A methionine on a helix of the CoxG family protein from Gracilibacillus offers a binder a long, flexible, nonpolar side chain to grip. Leucine and valines accompany it on this target, and a neighboring stretch of strand and loop mixes nonpolar residues with lysines. Every structure and binding effect described here comes from computation, not measurement.

The target sequence: MPSGTHFVQLDLPIGKVWDFVSDFEKWADLVPGYIEHRVEDDYRSVWKFKGEVAKIHKTITLYININKWEKPNCVSFSLQDKSKNIVGEGCFKATAEDAEHTDVTGSLTITANGILGPMVNGVLKTFIPKTTIEFTEAVANRMVEESAVSK

The starting design, a 91-residue minibinder: DEIEELEEAFEKFVELLEKAEKDGYDDGDELFKEFLENNKDFGKLFKNEKAKNAFALLLYFYLLEDDEETKKEFKEELIEIFLAALKEKKQ

This is the structural model for those sequences.
Amino acid sequence: MPSGTHFVQLDLPIGKVWDFVSDFEKWADLVPGYIEHRVEDDYRSVWKFKGEVAKIHKTITLYININKWEKPNCVSFSLQDKSKNIVGEGCFKATAEDAEHTDVTGSLTITANGILGPMVNGVLKTFIPKTTIEFTEAVANRMVEESAVSK
Amino acid sequence: DEIEELEEAFEKFVELLEKAEKDGYDDGDELFKEFLENNKDFGKLFKNEKAKNAFALLLYFYLLEDDEETKKEFKEELIEIFLAALKEKKQ
Repeated sequence: MPSGTHFVQLDLPIGKVWDFVSDFEKWADLVPGYIEHRVEDDYRSVWKFKGEVAKIHKTITLYININKWEKPNCVSFSLQDKSKNIVGEGCFKATAEDAEHTDVTGSLTITANGILGPMVNGVLKTFIPKTTIEFTEAVANRMVEESAVSK
Repeated sequence: DEIEELEEAFEKFVELLEKAEKDGYDDGDELFKEFLENNKDFGKLFKNEKAKNAFALLLYFYLLEDDEETKKEFKEELIEIFLAALKEKKQ
């Protein structure tokens, strides 16, 4: 299965980490290919991403469902496109190492189904781990930047 | 010539996949394997991992795309990838 997991340690209290992560507006633009998103309620959102292959640009629409909000330690979600040819799940996990330090793990699994799913999954096996690292690091960096400015 | 034959074979394969999808087949990998076995010049393309990955993604999105103008764009780009890779990998 195409999947990625990335661990970072932050010099931030877990409450501040949670407040940042749970507010999509603070990091949505850091998702690779991000175009826009629309939050429908506390559990559902629709996201659009720009995919580029060779000279072709394609807008990919994914429907995100939050499975569980477990403040301050965990958010888990599932994703799918309209036809369920792209499906996935992921989570954000945070653990207080102490009052001023938080361990964070981001995880993502994406599976292509349908007539050429196995071949596309072969491609995704290299792409998803890299994307998970880049995104997790980008969000971590923004959290640190925002904390420095706000106080 | 060789380029024209590749274009015709590719168009026939795309038509085969479109019919298979419409008829509810889930086994496009088997159809793709058979196509490659019957058209060895495409098989040479997949020695180039970068071209293979681009082709796989474009074909997947081509099959999912509903807009005919956009599907035509994808098809043209798929053919260009084959031609460029064949020109580069003449062995």

At the outset, the binder's fourth helix lies against target Leu116, Met119, Val120 and Val123 and reaches across to target Val53. Its fifth helix meets target Ala54, Lys55, Ile56 and Lys58. Each candidate mutates the best binder so far, called the incumbent, and is compared with it.

The first candidate puts leucine in place of Glu65, a loop residue that forms a salt bridge with target Lys58. The predicted effect on binding, judged against the incumbent, is a reduction. The complex cannot be modelled reliably, but a likely cause is that leucine has no charge to offer the lysine.

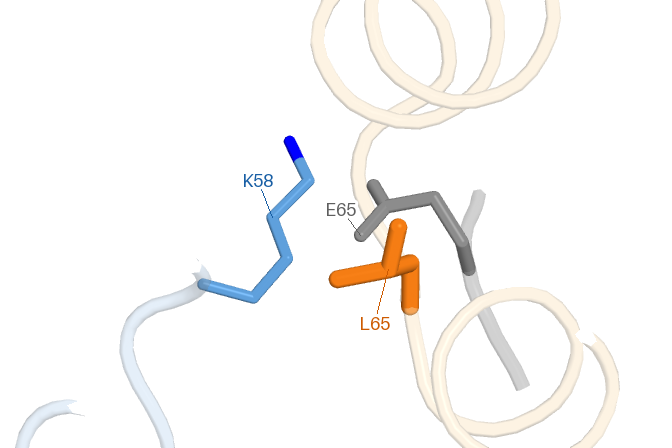
Leucine (orange) in place of binder Glu65 (gray), with target Lys58 (blue). Dashes in these pictures mark polar contacts in a single prediction; a bond that most other predictions lack is treated as absent in the text.

Next come glutamate in place of Lys19, which has no lasting contact with the target, and lysine in place of Asp26, which only grazes target Ile115. Predicted affinity is retained, and the incumbent stays. The new residues are just as detached as the old, so these charge reversals probably lie too far out to matter.

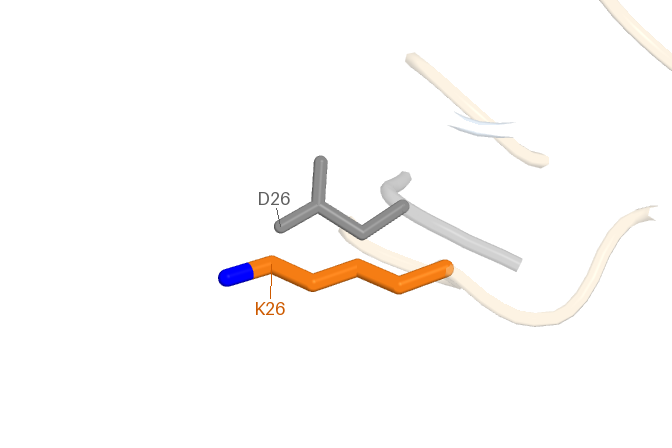
Lysine in place of binder Asp26, with no target residue near enough to draw.

Another candidate has arginine in place of Tyr60 and tyrosine in place of Phe61, both in the fourth helix. Tyr60 hydrogen-bonds to the backbone of target Asn85 and Asn113 and rests against target Ile86, Ala112, Leu116 and Val120, while Phe61 touches target Lys58 and Ile60. Versus the incumbent, binding is predicted to be weaker. No dependable arrangement emerges. A charged arginine may sit poorly among nonpolar neighbors, though either mutation could be responsible.

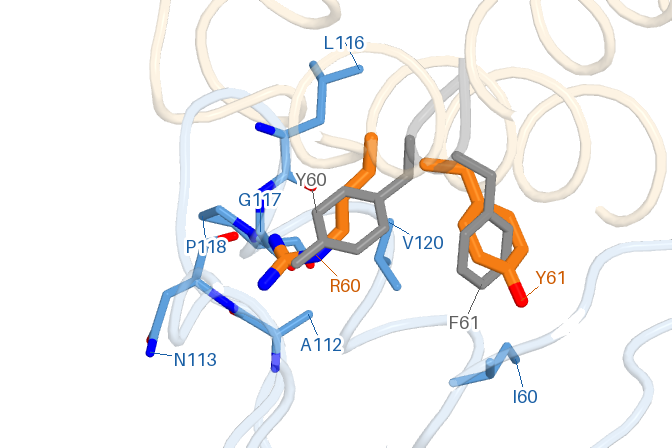
Arginine in place of binder Tyr60 and tyrosine in place of Phe61, overlaid on the earlier pose, with target residues including Ile60, Asn113, Leu116 and Val120.

Glutamine in place of Ala54, in the fourth helix, is paired with valine in place of Ile81, in the fifth. The original residues brush target Val53 and target Ala54, respectively. The computed effect on binding is neutral, and neither mutation is kept. The glutamine now leans on target Ala54 and the valine remains marginal, while binder Leu58 loses target Ile56. Gain and loss may cancel.

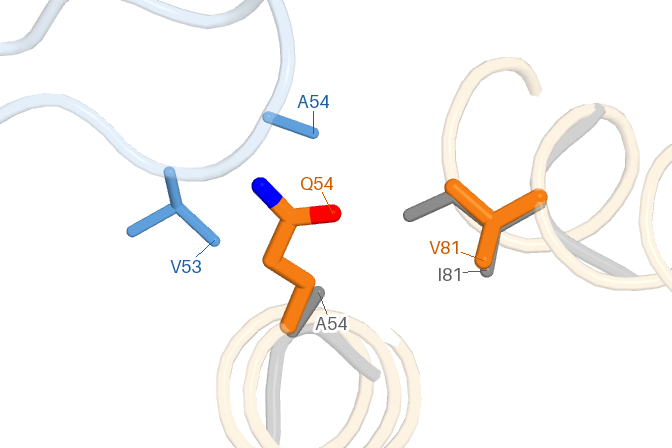
Glutamine in place of binder Ala54 and valine in place of Ile81, with target Val53 and Ala54.

Phenylalanine in place of Leu63 enlarges a fourth-helix side chain that touches target Leu116. Modelled affinity holds level, so the incumbent remains. The ring meets the same leucine. Binder Asp29 gains target Ile115 and binder Phe32 gains target Leu116, but the backbone hydrogen bond from binder Gly28 to target Ile115 disappears. Either nonpolar side chain seems adequate here.

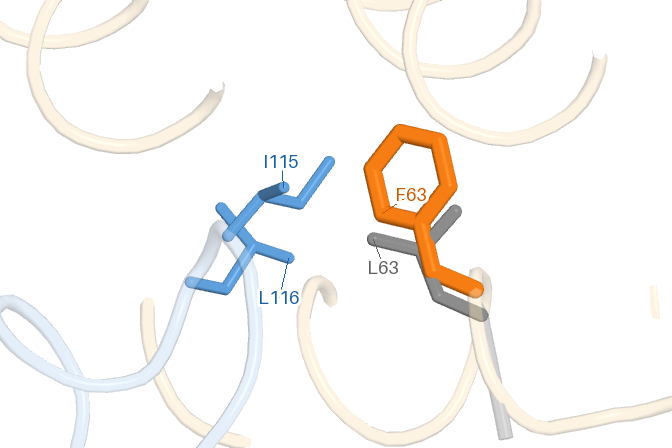
Phenylalanine in place of binder Leu63, with target Ile115 and Leu116.

The next candidate combines tryptophan in place of Leu17, a first-helix residue that skims target Ile115 and Leu116, with arginine in place of Asp26, at the fringe of target Ile115. Against the incumbent, expected binding is weaker. Its placement on the target is uncertain. Since position 26 has already accepted a positive charge, crowding by tryptophan is the likelier cause, though it is not tested alone.

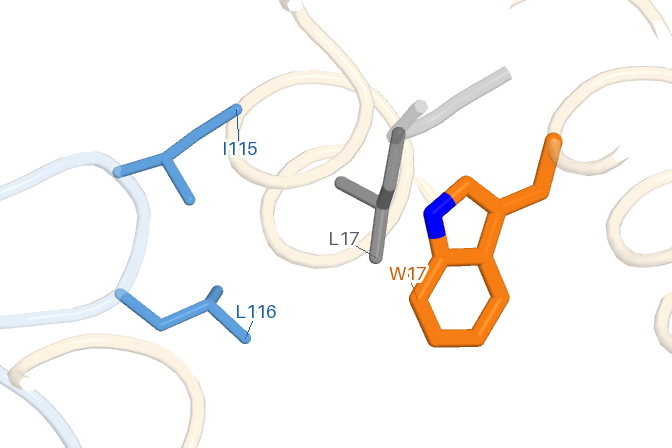
Tryptophan in place of binder Leu17, overlaid on the earlier pose, with target Ile115 and Leu116.

Methionine in place of Glu77 alters a fifth-helix residue lying against target Ala54, Lys55 and Ile56. The predicted effect is a reduction in binding. There are no trustworthy new contacts to inspect, but removing a negative charge beside a target lysine could cost electrostatic attraction.

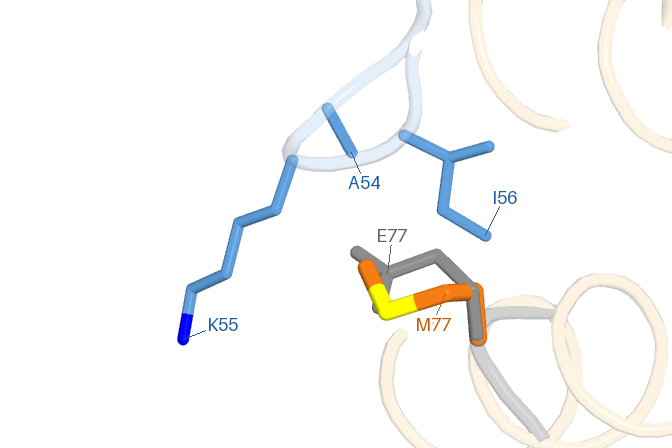
Methionine in place of binder Glu77, with target Ala54, Lys55 and Ile56.

Isoleucine in place of Glu77 presents a shorter, branched side chain to the same target residues. Computed affinity is diminished versus the incumbent, and the binding geometry is again unresolved. Two different nonpolar shapes fare alike, suggesting that glutamate contributes through its charge or polarity.

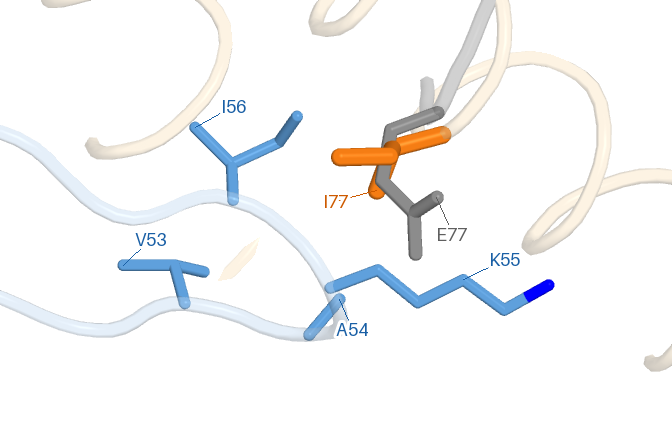
Isoleucine in place of binder Glu77, overlaid on the earlier pose, with target Val53, Ala54, Lys55 and Ile56.

In the fourth helix, isoleucine in place of Ala56 arrives with asparagine in place of Leu64. The alanine touches target Met119, and the leucine target Asn85. Versus the incumbent, predicted binding is stronger, and both mutations are carried forward. Binder Ile56 reaches target Met119, Val120 and Val123, while binder Asn64 hydrogen-bonds to target Asn85. Plausibly the larger side chain fills nonpolar space and the amide gives a polar neighbor a matching partner, but the credit cannot be divided.

The binder also shifts. Its Asp29 and Lys33 meet target Ile115, and its Leu36 meets target Met119. Meanwhile its Gly28 loses the hydrogen bond to target Ile115, its Phe32 leaves target Met119, and its Leu58 leaves target Val53.

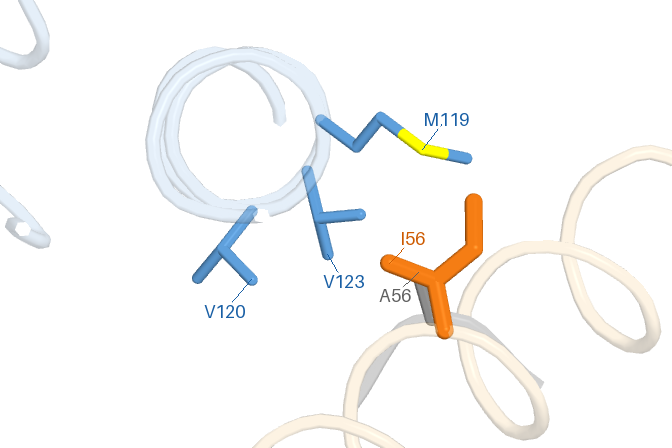
Isoleucine in place of binder Ala56, with target Met119, Val120 and Val123.

Methionine in place of Asp29, which touches target Ile115 from the second helix, is joined by glutamine in place of Tyr60. The tyrosine still bonds to the backbone of target Asn85 and Asn113 and contacts target Ile86, Ala112 and Val120. The modelled effect on binding is neutral, and the incumbent stands. Methionine keeps the aspartate's contact, whereas glutamine retains only target Val120. The tyrosine may matter less than its contacts suggest, or the methionine may compensate.

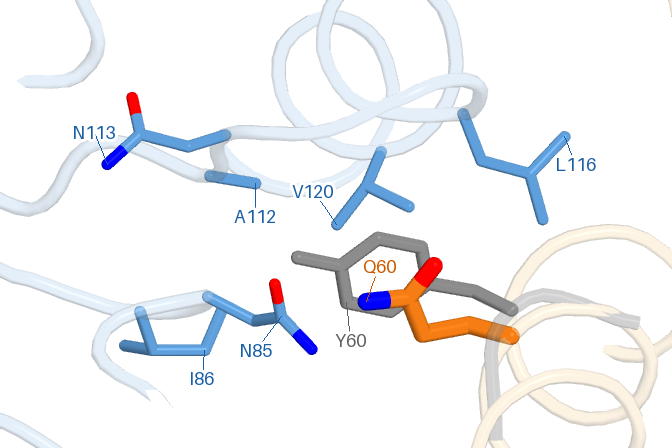
Glutamine in place of binder Tyr60, with target Asn85, Ile86, Ala112, Asn113, Leu116 and Val120.

Methionine in place of Lys33 changes another second-helix neighbor of target Ile115. Predicted affinity improves, making this the incumbent. Yet the methionine makes no persistent target contact, and binder Asp29, Leu36 and Tyr60 let go of target Ile115, Met119 and Ala112, respectively. The contacts do not explain the gain.

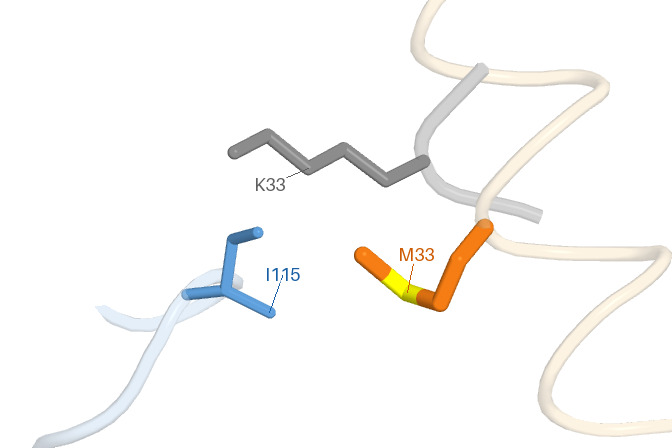
Methionine in place of binder Lys33, with target Ile115 and the old binder overlaid on the new pose.

Asparagine in place of Leu57 puts an amide where the fourth helix touches target Val53 and Val123. Compared with the incumbent, binding is predicted to be far weaker. The model cannot settle on a bound structure. Leucine spans the strand and helix sides of the site, and a polar group between those valines would probably shed water without finding hydrogen-bond partners.

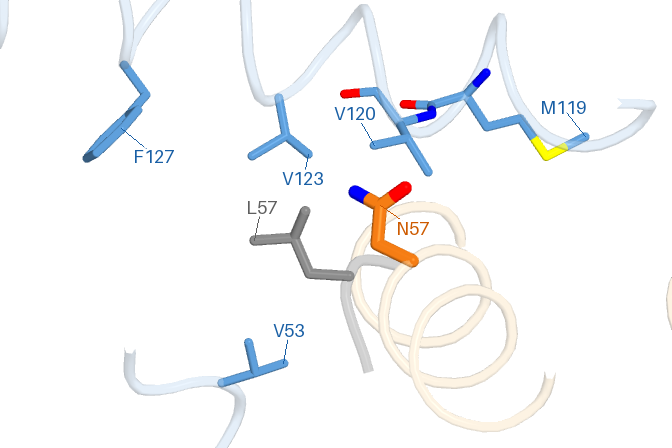
Asparagine in place of binder Leu57, with target Val53, Met119, Val120, Val123 and Phe127.

The following candidate has tryptophan in place of Glu77, which by now hydrogen-bonds to the backbone of target Lys55 besides touching target Ala54, Lys55 and Ile56. The expected effect on binding is a reduction. Tryptophan keeps only target Ile56, and binder Glu80 loses its salt bridge to target Lys55. Binder Phe61 and Glu73 also lose contacts on this side, while new ones form with target Ala112, Ile115 and Met119. The ring apparently cannot replace glutamate's polar interactions.

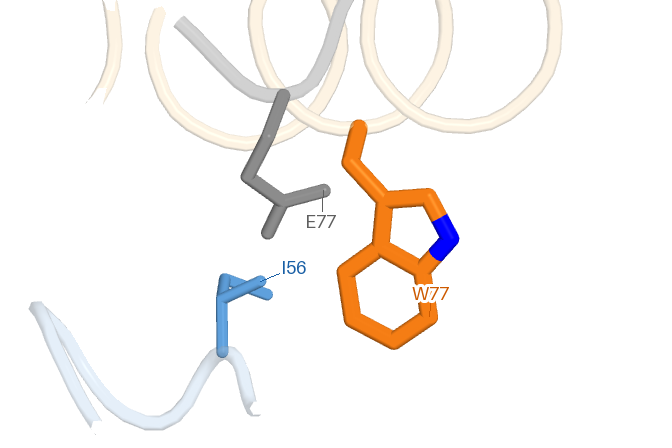
Tryptophan in place of binder Glu77, with target Ile56 and the old binder overlaid on the new pose.

Aspartate in place of Leu57 brings a charge to the contact with target Val53 and Val123. Computed affinity is greatly diminished, and no credible complex results. Aspartate and asparagine both roughly resemble leucine in shape, so the shared outcome points to a need for nonpolar character.

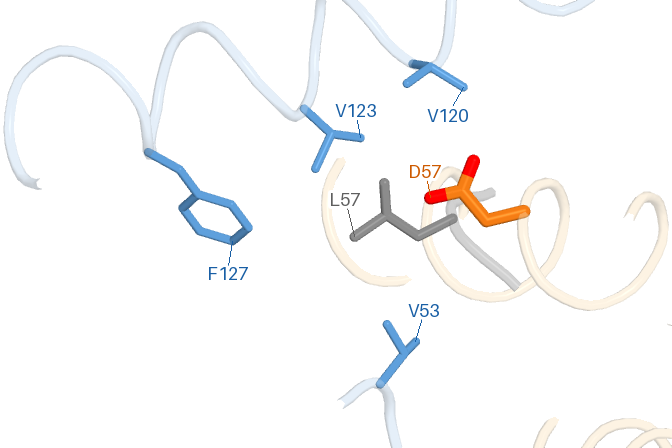
Aspartate in place of binder Leu57, overlaid on the earlier pose, with target Val53, Val120, Val123 and Phe127.

Methionine in place of Glu77 is now tried on the current incumbent, where the glutamate lies along target Ala54 to Ile56 and bonds to the backbone. Versus that design, modelled binding is far weaker. Methionine still touches target Lys55 and Ile56 but makes no hydrogen bond. Binder Leu58 trades target Ile56 for Val53, and binder Glu73 also loses target Ile56. Occupying the space seems insufficient without the carboxylate.

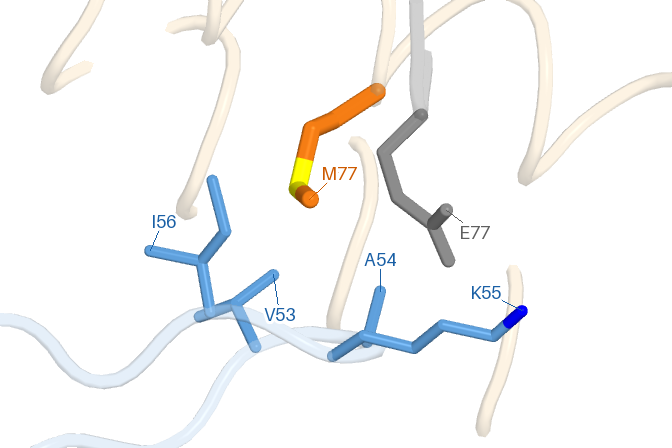
Methionine in place of binder Glu77, with target Val53, Ala54, Lys55 and Ile56.

Glutamate in place of Leu59, which meets target Leu116 from the fourth helix, accompanies glutamine in place of Glu65, the salt-bridge partner of target Lys58. The predicted effect is a large reduction in binding, with a structure too uncertain to read. One mutation sets a charge against a nonpolar residue and the other removes a paired charge, so either or both could be to blame.

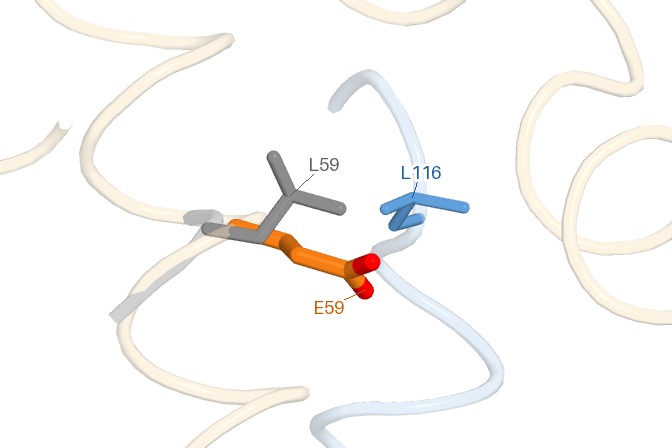
Glutamate in place of binder Leu59, with target Leu116.

Tyrosine in place of Phe74 adds a hydroxyl to a fifth-helix ring resting on target Ile56. Expected affinity is retained, and the mutation is not adopted. The ring keeps its contact and gains a hydrogen bond to target Lys58. Such a bond may only replace those both groups would otherwise make with water.

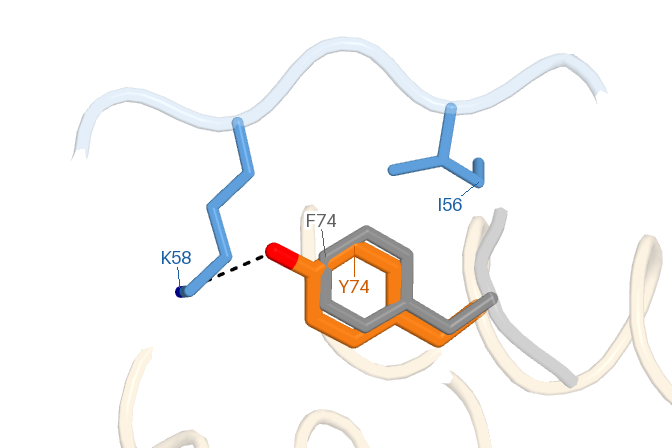
Tyrosine in place of binder Phe74, with target Ile56 and Lys58.

Glutamate in place of Asp29 lengthens a second-helix residue that currently has no stable target contact. Against the incumbent, predicted binding is stronger, and the mutation is kept. Glutamate reaches target Met119. In the binder's first helix, Leu17 now meets target Leu116, and Glu21 touches target Ile115 and hydrogen-bonds to its backbone. The extra methylene may supply enough reach to settle this edge of the binder without changing its charge.

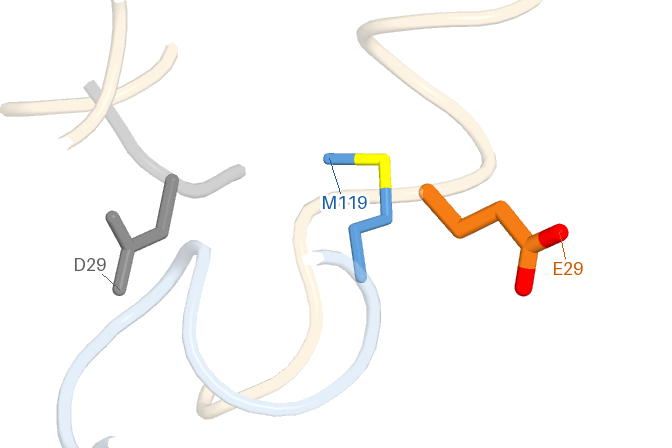
Glutamate in place of binder Asp29, with target Met119 and the old binder overlaid on the new pose.

That candidate is the best overall and is predicted to bind far better than the starting design. It carries glutamate in place of Asp29, methionine in place of Lys33, isoleucine in place of Ala56 and asparagine in place of Leu64.

Its sequence: DEIEELEEAFEKFVELLEKAEKDGYDDGEELFMEFLENNKDFGKLFKNEKAKNAFILLLYFYLNEDDEETKKEFKEELIEIFLAALKEKKQ

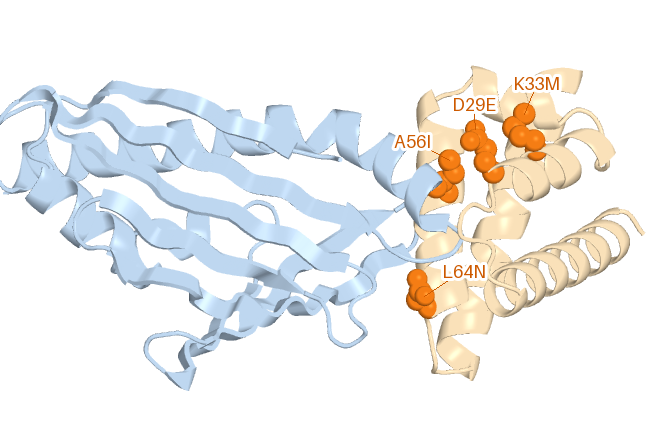
The whole final complex, with the target pale blue, the binder pale orange and the side chains that differ from the start as orange spheres.

For this target, the predictions favor a nonpolar center on the binder's fourth helix. Its Leu57 bridges target Val53 and Val123, its Ile56 covers target Met119, Val120 and Val123, and its Leu59 and Leu63 meet target Leu116. Around that center they favor matched polar groups: binder Glu77 at the backbone of target Lys55, binder Glu65 opposite target Lys58, and binder Asn64, tested only together with Ile56, beside target Asn85. On the second helix they prefer glutamate at 29, within reach of target Met119, and methionine at 33, for reasons that remain unclear.

Binder positions 63 and 74 accept phenylalanine and tyrosine, respectively, without predicted benefit. The clearest things to avoid are polar or charged side chains at 57 and nonpolar replacements for the glutamates at 65 and 77. Charge at 59 or 60 and bulk at 17 also look unfavorable, although that evidence comes only from paired mutations.